# Designing a minibinder against a Pseudomonas immunity protein

The target is an Immunity protein 30 domain-containing protein from Pseudomonas.

Target sequence: MDQAIFEQWKIQLELLDRYENQADCQMFLAMVEAVTHCLSDDVIDVLLGTFGNAHDHGVQESVMRVLDQAPPQRYAARLAAGFEALMEASSEREWPLILLGRLFNSNDDSGAAALLEQVAKGDVLHAFLRSDGFLEEYPQAEVLLPRYGL

Starting binder: SIFRIFLRLLNFFMFFLSEEEADKWAEEMKKFGIKVEKLGDGKVRFEIDDEEKKEEFVRRFSESILELMKKLAKNSKDEFVKALFKRLIKLME

Structure prediction before any mutation:
């Protein structure tokens, strides 16, 4: 995606009132789905930035489906880099747990490994991965975290 | 409701025009009495302030705009632009 096109896509996506205006919702979904094959770091960052406290009426599920098409290592790197901001933006929702689950729900450890390679010791993400709520949902992390010194 | 999406994002849609296409649209918009601003990169911006003129714009140009979206969906070198306009055409059908 051309940088100028990316900037316009971001501006217009962020202006849509996807939760309160049905026409804006339809446009939002079309624009999100259109980046399915253009999931650069910057595009992933914009999509992760759409998760917040507002009631989403199922719209964010479509965003997650598009994010699922990203290479797991790229998704993991961007999720880790933006995790503190995600926690702040979604303080009343469980989006951090759900978005991490996209990496930890696999039958193998490759998604989880991709994330754990990005975790900085002692940061917000490290603390979240060690929390009782996260470990209860994804108990495999108790085995995996020590392998990465976490 | 689809035409309201289109009016609301009009300048966004025009951003995807080639310089030649943007110049043709600017000429038609001037004949229609719409203010046209040429940006420094071969793009155009225009503003429709009057609700009756917005409705007349949609009636007059909707077929031409749909035709252009179909061309972008088929012929653009940018895969995002192709994917976007394929999806927008579905919204208008």
């Amino acid at each position: 995606m051309d940088q100028a096109i990316f900037e316009q896509w971001k501006i217009q996506l962020e202006l849509l009132d996807r939760y309160e205006n049905q026409a804006d919702c339809q446009m939002f979904l079309a624009m999100v789905e259109a980046v399915t094959h253009c999931l650069s770091d910057d595009v992933i960052d914009v999509l992760l930035g759409t998760f917040g406290n507002a009631h989403d009426h199922g719209v964010q599920e479509s965003v997650m489906r598009v994010l699922d098409q990203a290479p797991p290592q790229r998704y993991a790197a961007r999720l880790a880099a933006g995790f503190e901001a995600l926690m702040e933006a979604s303080s009343e929702r469980e989006w951090p747990l759900i978005l991490l689950g996209r990496l930890f729900n696999s039958n193998d450890d490759s998604g989880a490994a991709a994330l754990l390679e990005q975790v900085a010791k002692g940061d917000v993400l490290h603390a979240f991965l060690r929390s009782d709520g996260f470990l209860e949902e994804y108990p495999q992390a108790e085995v995996l975290l020590p392998r990465y010194g976490l | 409701s689809i035409f309201r999406i289109f009016l609301r994002l009009l300048n966004f849609f025009m951003f995807f025009l080639s310089e030649e296409e943007a110049d043709k649209w600017a000429e038609e918009m001037k004949k229609f009495g719409i203010k046209v601003e040429k940006l420094g990169d071969g793009k155009v911006r225009f503003e429709i302030d009057d609700e009756e003129k917005k409705e007349e714009f949609v009636r007059r140009f909707s077929e031409s705009i749909l035709e252009l979206m179909k061309k972008l969906a088929k012929n653009s070198k940018d895969e995002f632009v192709k994917a976007l306009f394929k999806r927008l055409i579905k919204l208008m059908e």

Every structure and effect described here comes from computational prediction, and no binding has been measured.

## Helix 4 and the loop before it

We begin with D78N in the binder's loop and A83L in helix 4. Against the parent, the best design so far, the predicted effect is strongly negative. Position 78 only grazes the target either way, while Leu83 loosens the contact that alanine makes with target Ala34. Binder Phe15 also loses target Ala4 and Ile5. These modest shifts hardly explain so large a drop.

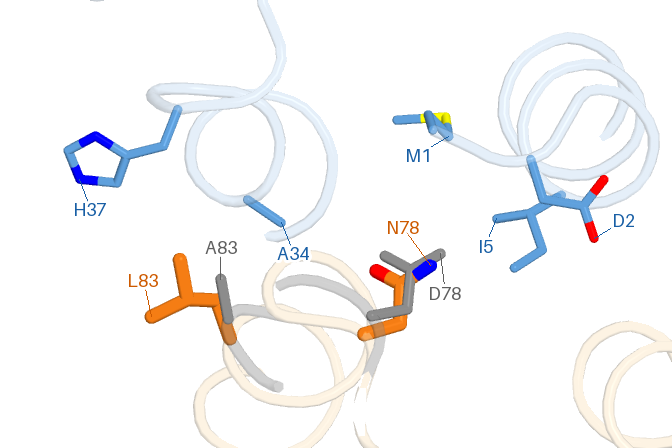
D78N and A83L near target Met1, Asp2, Ile5, Ala34 and His37, with old side chains gray, new ones orange and target residues blue. Dashes in these pictures mark polar contacts in a single prediction; the text counts only contacts that most of the models share.

## Between helices 1 and 4

The next candidate pairs A83L with F12L in helix 1, and the predicted effect is negative. This time Leu83 does rest against target Ala34. Phe12 spans the target's Gln8, Gln12, Met27 and Met31, but leucine keeps only Gln12, so it is probably too small to reach the methionines.

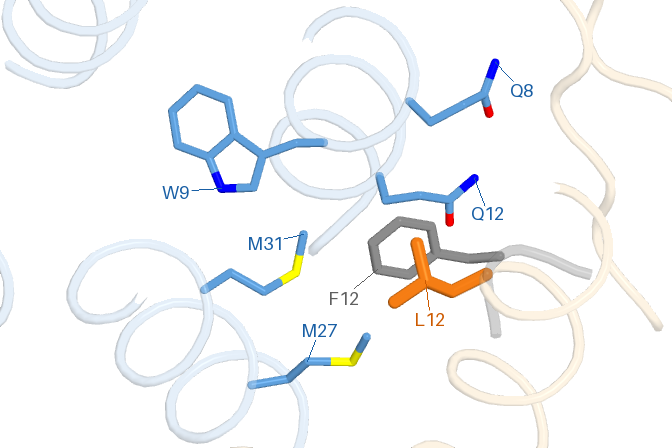
F12L with target Gln8, Gln12, Met27 and Met31.

Now take I2K in helix 1 with R87N in helix 4. The predicted effect is neutral. Position 2 has no lasting target contact in either form. Arg87 lies along target Ala30, Glu33 and Ala34 and forms a salt bridge with Glu33; asparagine instead touches Ala30 and hydrogen-bonds to its backbone. The salt bridge appears dispensable.

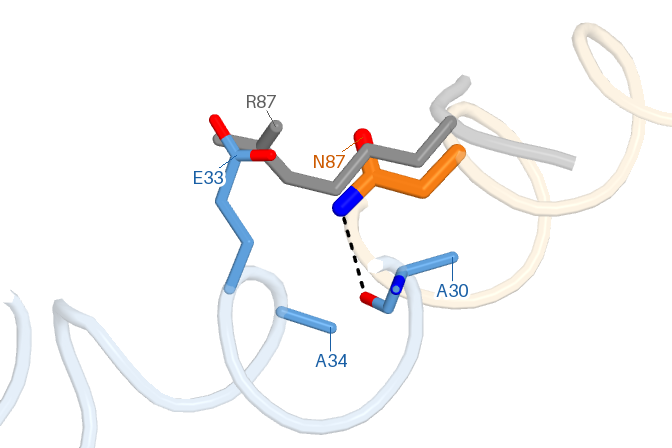
R87N with target Ala30, Glu33 and Ala34.

## Helix 1 and the target's methionines

For R8A with F12Q, the prediction is negative. Alanine cannot make Arg8's salt bridge to target Asp24, and polar Gln12 on the binder holds none of the phenylalanine's contacts. Either loss could be responsible.

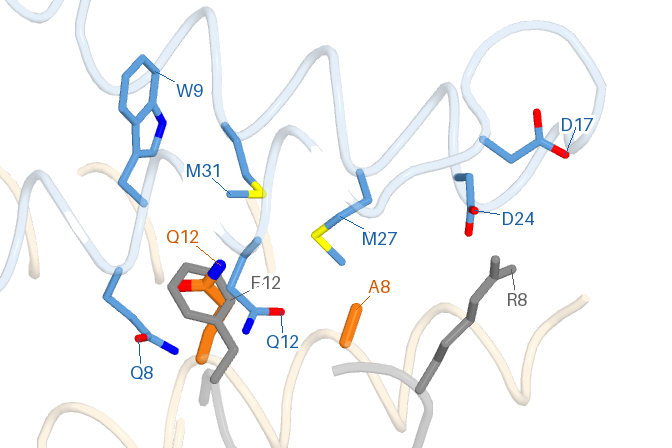
R8A and F12Q with target Gln8, Gln12, Asp24, Met27 and Met31.

Combining L9F and F12V also has a negative predicted effect. Phe9 leans on target Met27, as leucine does, but Val12 retains only target Gln12. A ring at position 9 apparently cannot make up for removing the one at 12.

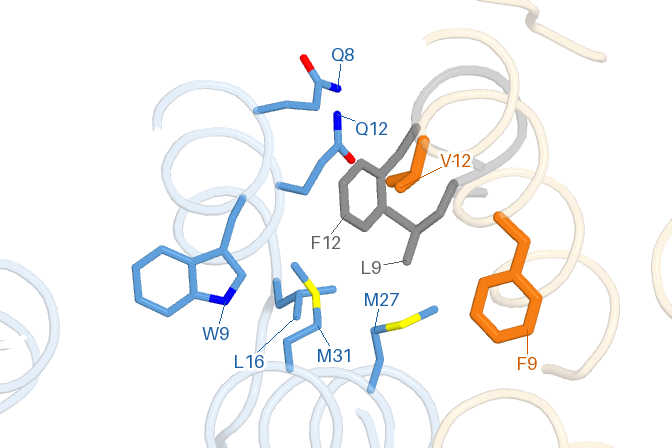
L9F and F12V with target Gln12, Met27 and Met31.

Next, F12Q joins F80G in helix 4. The predicted effect is strongly negative, and the binder can no longer be placed with confidence. In the parent, Phe80 covers a hydrophobic patch formed by target Met1, Ile5, Trp9, Ala34 and Val35. Glycine has no side chain to offer and tends to weaken helices, so this candidate plausibly loses both aromatic anchors.

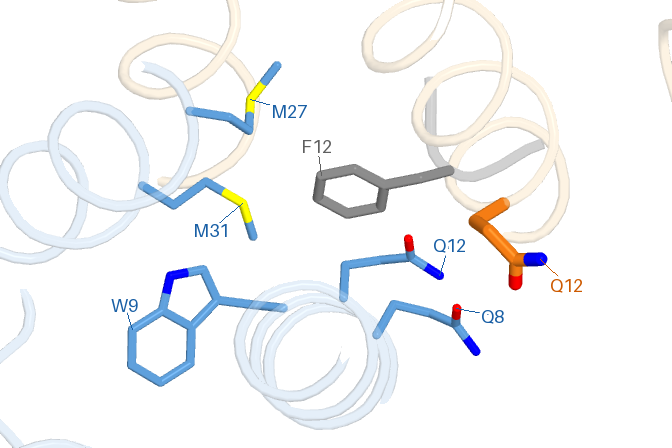
F12Q with target Gln8, Gln12, Met27 and Met31.

## Around target Ala30 and Ala34

Consider F13L in helix 1 with R87I in helix 4. Here the predicted effect is positive, and this candidate becomes the parent. Neither residue at 13 steadily touches the target. Ile87 gives up the salt bridge but still sits against target Ala30, Glu33 and Ala34, where a compact hydrocarbon may suit the alanines better than flexible, charged arginine. Elsewhere, binder Phe12 loses target Met27, and Phe15 loses target Ala4 and Ile5. We cannot rule out an indirect contribution from Leu13.

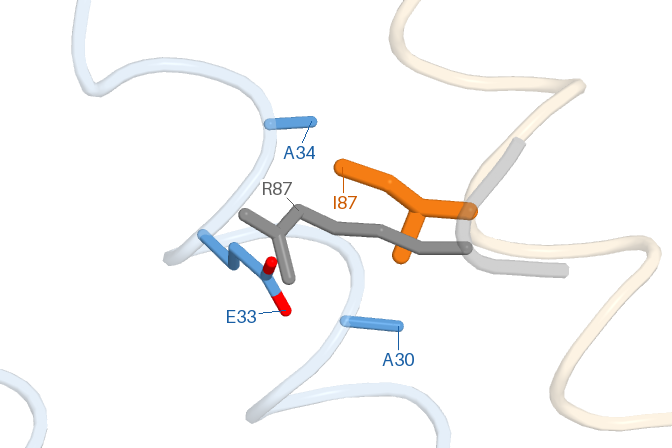
R87I with target Ala30, Glu33 and Ala34.

On that background come L84F and L88Q, both in helix 4. Their predicted effect is positive, and both are carried into the new parent. Leu84 contacts target Met31 and Ala34, whereas Phe84 lies across Met27, Ala30 and Met31, and binder Ala83 now settles against Ala34. Position 88 only skims the target before and after. Aromatic rings pack well with methionine, making Phe84 the likelier contributor, though the replacements are not tested separately.

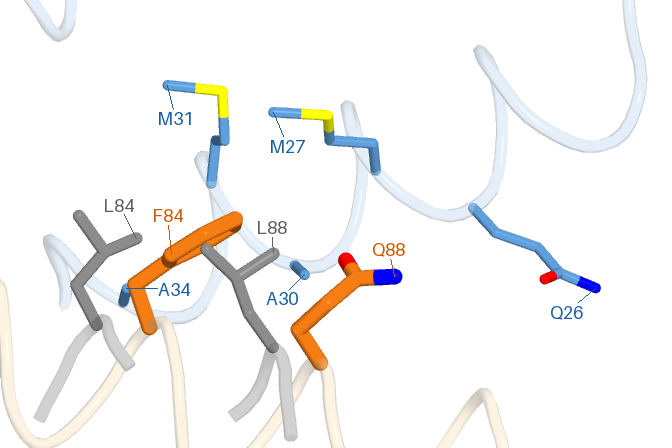
L84F and L88Q with target Gln26, Met27, Ala30, Met31 and Ala34.

## The binder's strands

G40P in strand 1 and K43F in strand 2 leave the prediction essentially unchanged. Neither position holds a target contact before or after, which probably explains why such drastic changes in chemistry matter so little. The parent stays.

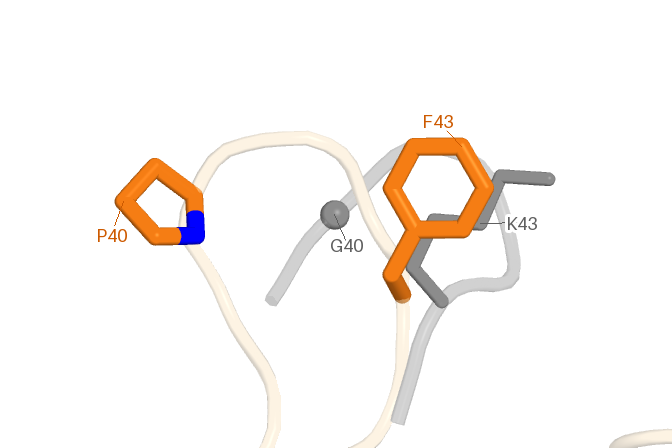
G40P and K43F, with the old binder laid onto the new pose and no target residue close enough to draw.

## Along the two contact helices

With F84P and I87T in helix 4, the predicted effect is strongly negative. No reliable binding arrangement emerges, so we can only reason from the parent. Proline removes the ring lying on target Met27 and Met31 and probably disrupts the helix, while threonine offers the target's alanines less hydrophobic surface than isoleucine.

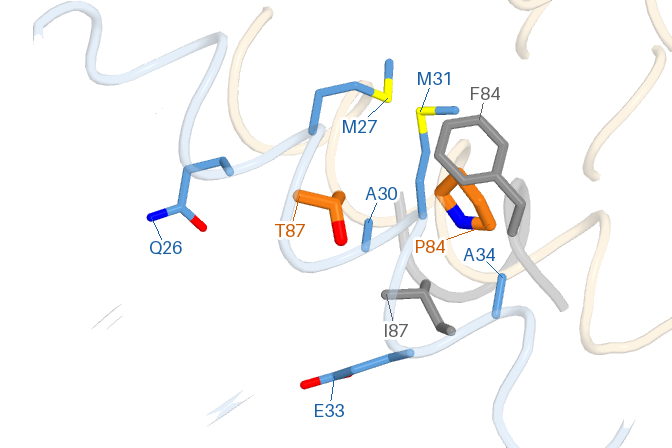
F84P and I87T with target Met27, Ala30, Met31, Glu33 and Ala34.

F15H in helix 1 and L91H in helix 4 come out neutral in the prediction. His15 keeps the phenylalanine's contact with target Gln8 and adds a hydrogen bond to it. His91 merely brushes target Gln26, where leucine makes firmer contact. Beside these polar glutamines, histidine seems acceptable but brings no net gain.

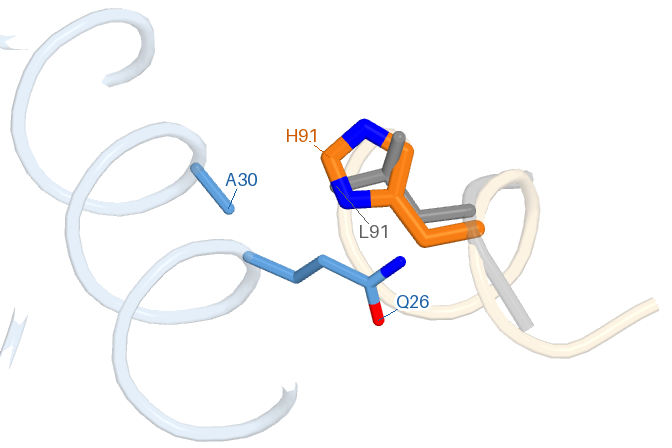
L91H with target Gln26 and Ala30.

Then we have R8Q and L9Q in helix 1, with a negative predicted effect. In this parent, Arg8 pairs its charge with target Asp24 and lays its long chain against Leu15, Leu16 and Met27. Glutamine makes only a hydrogen bond to Asp24. Gln9 also largely lets go of target Met27, so lost hydrophobic contact and lost charge may both matter.

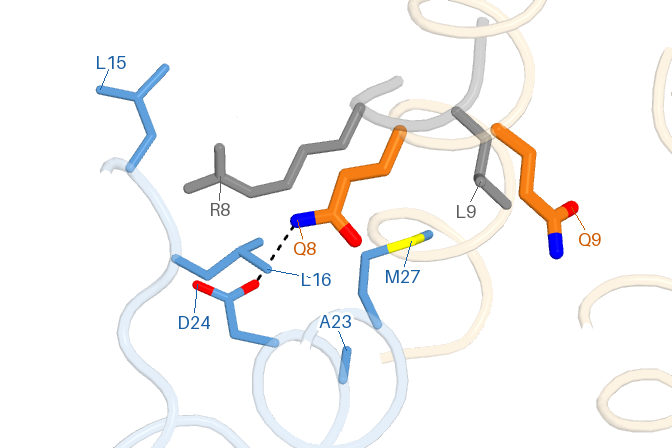
R8Q and L9Q with target Leu15, Leu16, Asp24 and Met27.

The predicted effect of F15R in helix 1 with F84Y in helix 4 is strongly negative. Arg15 touches and hydrogen-bonds to target Gln8, much as histidine does. Tyr84 keeps target Ala30 and Met31 but trades Met27 for Ala34. Its hydroxyl may fit this nonpolar surface poorly, although the arginine's charge or length could also be responsible.

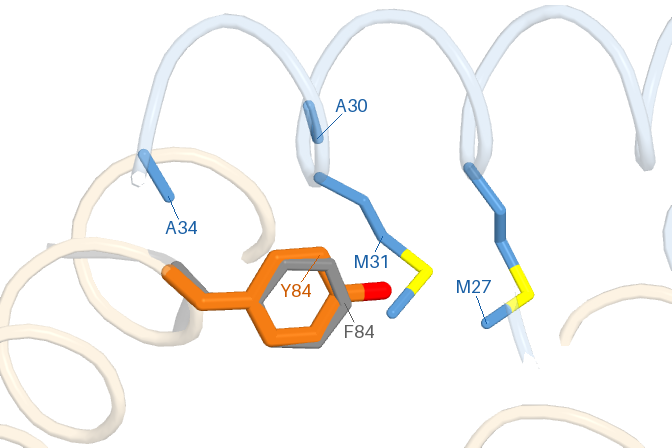
F84Y with target Met27, Ala30, Met31 and Ala34.

For F12P in helix 1 and V81K in helix 4, the prediction is strongly negative, and the binder's placement becomes uncertain. Proline takes away the ring contacting target Gln8, Gln12 and Met31 and may kink the helix. Lysine brings a charge to where valine meets the target's hydrophobic Ile5.

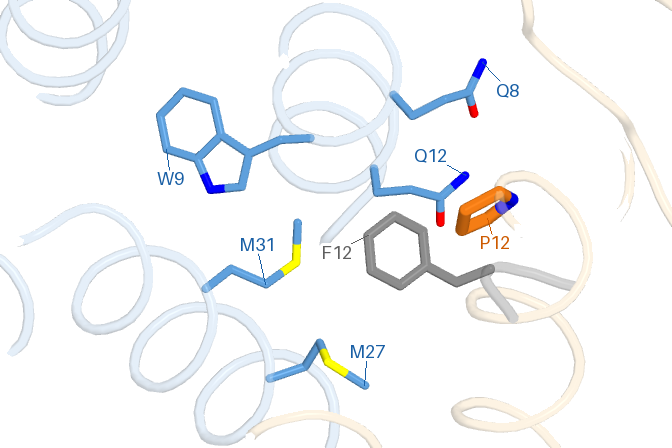
F12P with target Gln8, Gln12 and Met31.

## The patch around target Trp9

Another candidate carries F80Y and I87K in helix 4. Its predicted effect is strongly negative. Tyr80 keeps most of the phenylalanine's patch, losing target Ile5 but hydrogen-bonding to the backbone of Met31. Lys87 forms a salt bridge with target Glu33 yet abandons Ala30 and Ala34, and binder Ala83 also loses Ala34. The charge pair may be poor compensation for that packing.

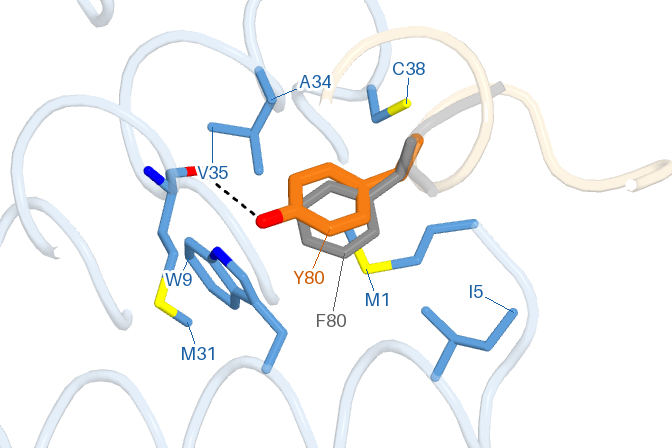
F80Y with target Met1, Ile5, Trp9, Met31, Ala34 and Val35.

Pair F80Y instead with I5L in helix 1, and the predicted effect is neutral. Tyr80 now covers the same target residues as phenylalanine, while Leu5 touches target Ala23 more lightly than isoleucine does. Tyrosine can thus be tolerated at 80, which points toward Lys87 as the main problem in the previous candidate.

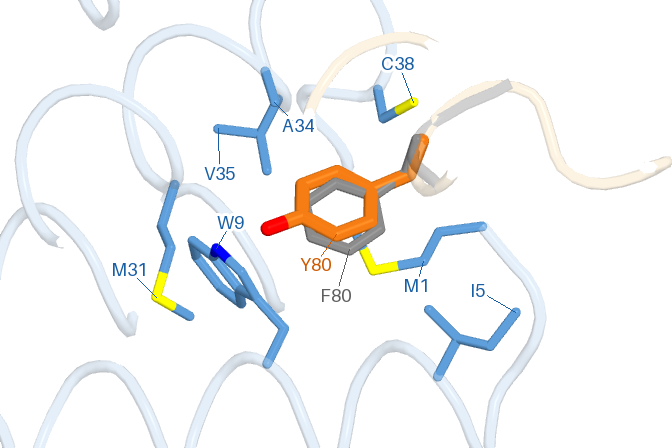
F80Y with target Met1, Ile5, Trp9, Ala34 and Val35.

## Beside target Asp24 and His37

R8K in helix 1 with A83K in helix 4 makes no appreciable predicted difference. Lys8 preserves the salt bridge to target Asp24 and the contact with Leu16, though not those with Leu15 and Met27. Lys83 stays against target Ala34 and reaches His37, suggesting that this position has room for a long, flexible side chain. The parent is retained.

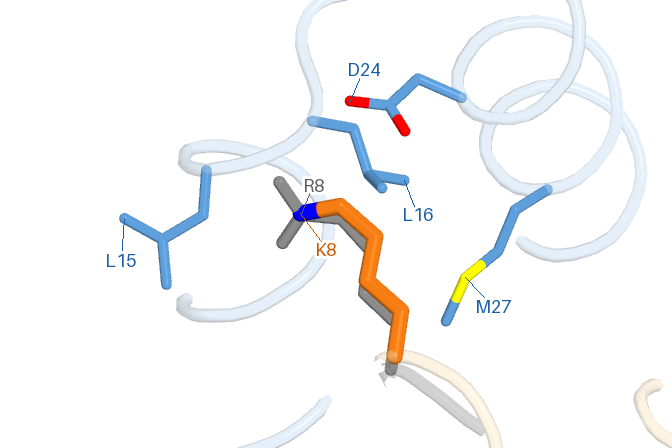
R8K with target Leu15, Leu16, Asp24 and Met27.

## What the target asks of a binder

The best design carries F13L, L84F, R87I and L88Q. It is predicted to be far better than the start, with a confidently modelled interface.

Final binder: SIFRIFLRLLNFLMFFLSEEEADKWAEEMKKFGIKVEKLGDGKVRFEIDDEEKKEEFVRRFSESILELMKKLAKNSKDEFVKAFFKIQIKLME

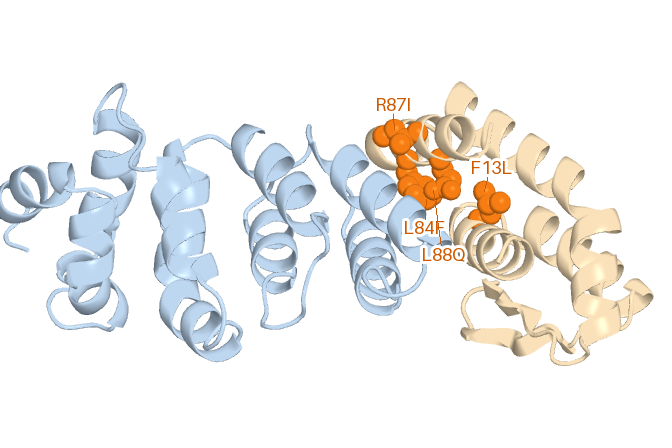
The final complex, with the target pale blue, the binder pale orange and side chains that differ from the start shown as orange spheres.

The predictions favor hydrophobic coverage from binder helices 1 and 4. That means phenylalanines at 12 and 84 around the target's Met27 and Met31, and phenylalanine or tyrosine at 80 on the Trp9 patch. At 87 they favor isoleucine against target Ala30 and Ala34 over a salt bridge to Glu33. Charge does seem useful at position 8, where arginine or lysine pairs with target Asp24, alongside a hydrophobic residue at 9 on Met27.

They disfavor candidates with a smaller side chain at 12, glycine at 80, proline in either contact helix or lysine at 87, and they warrant caution with tyrosine at 84. Because the replacements come in pairs, these preferences for individual positions remain inferences.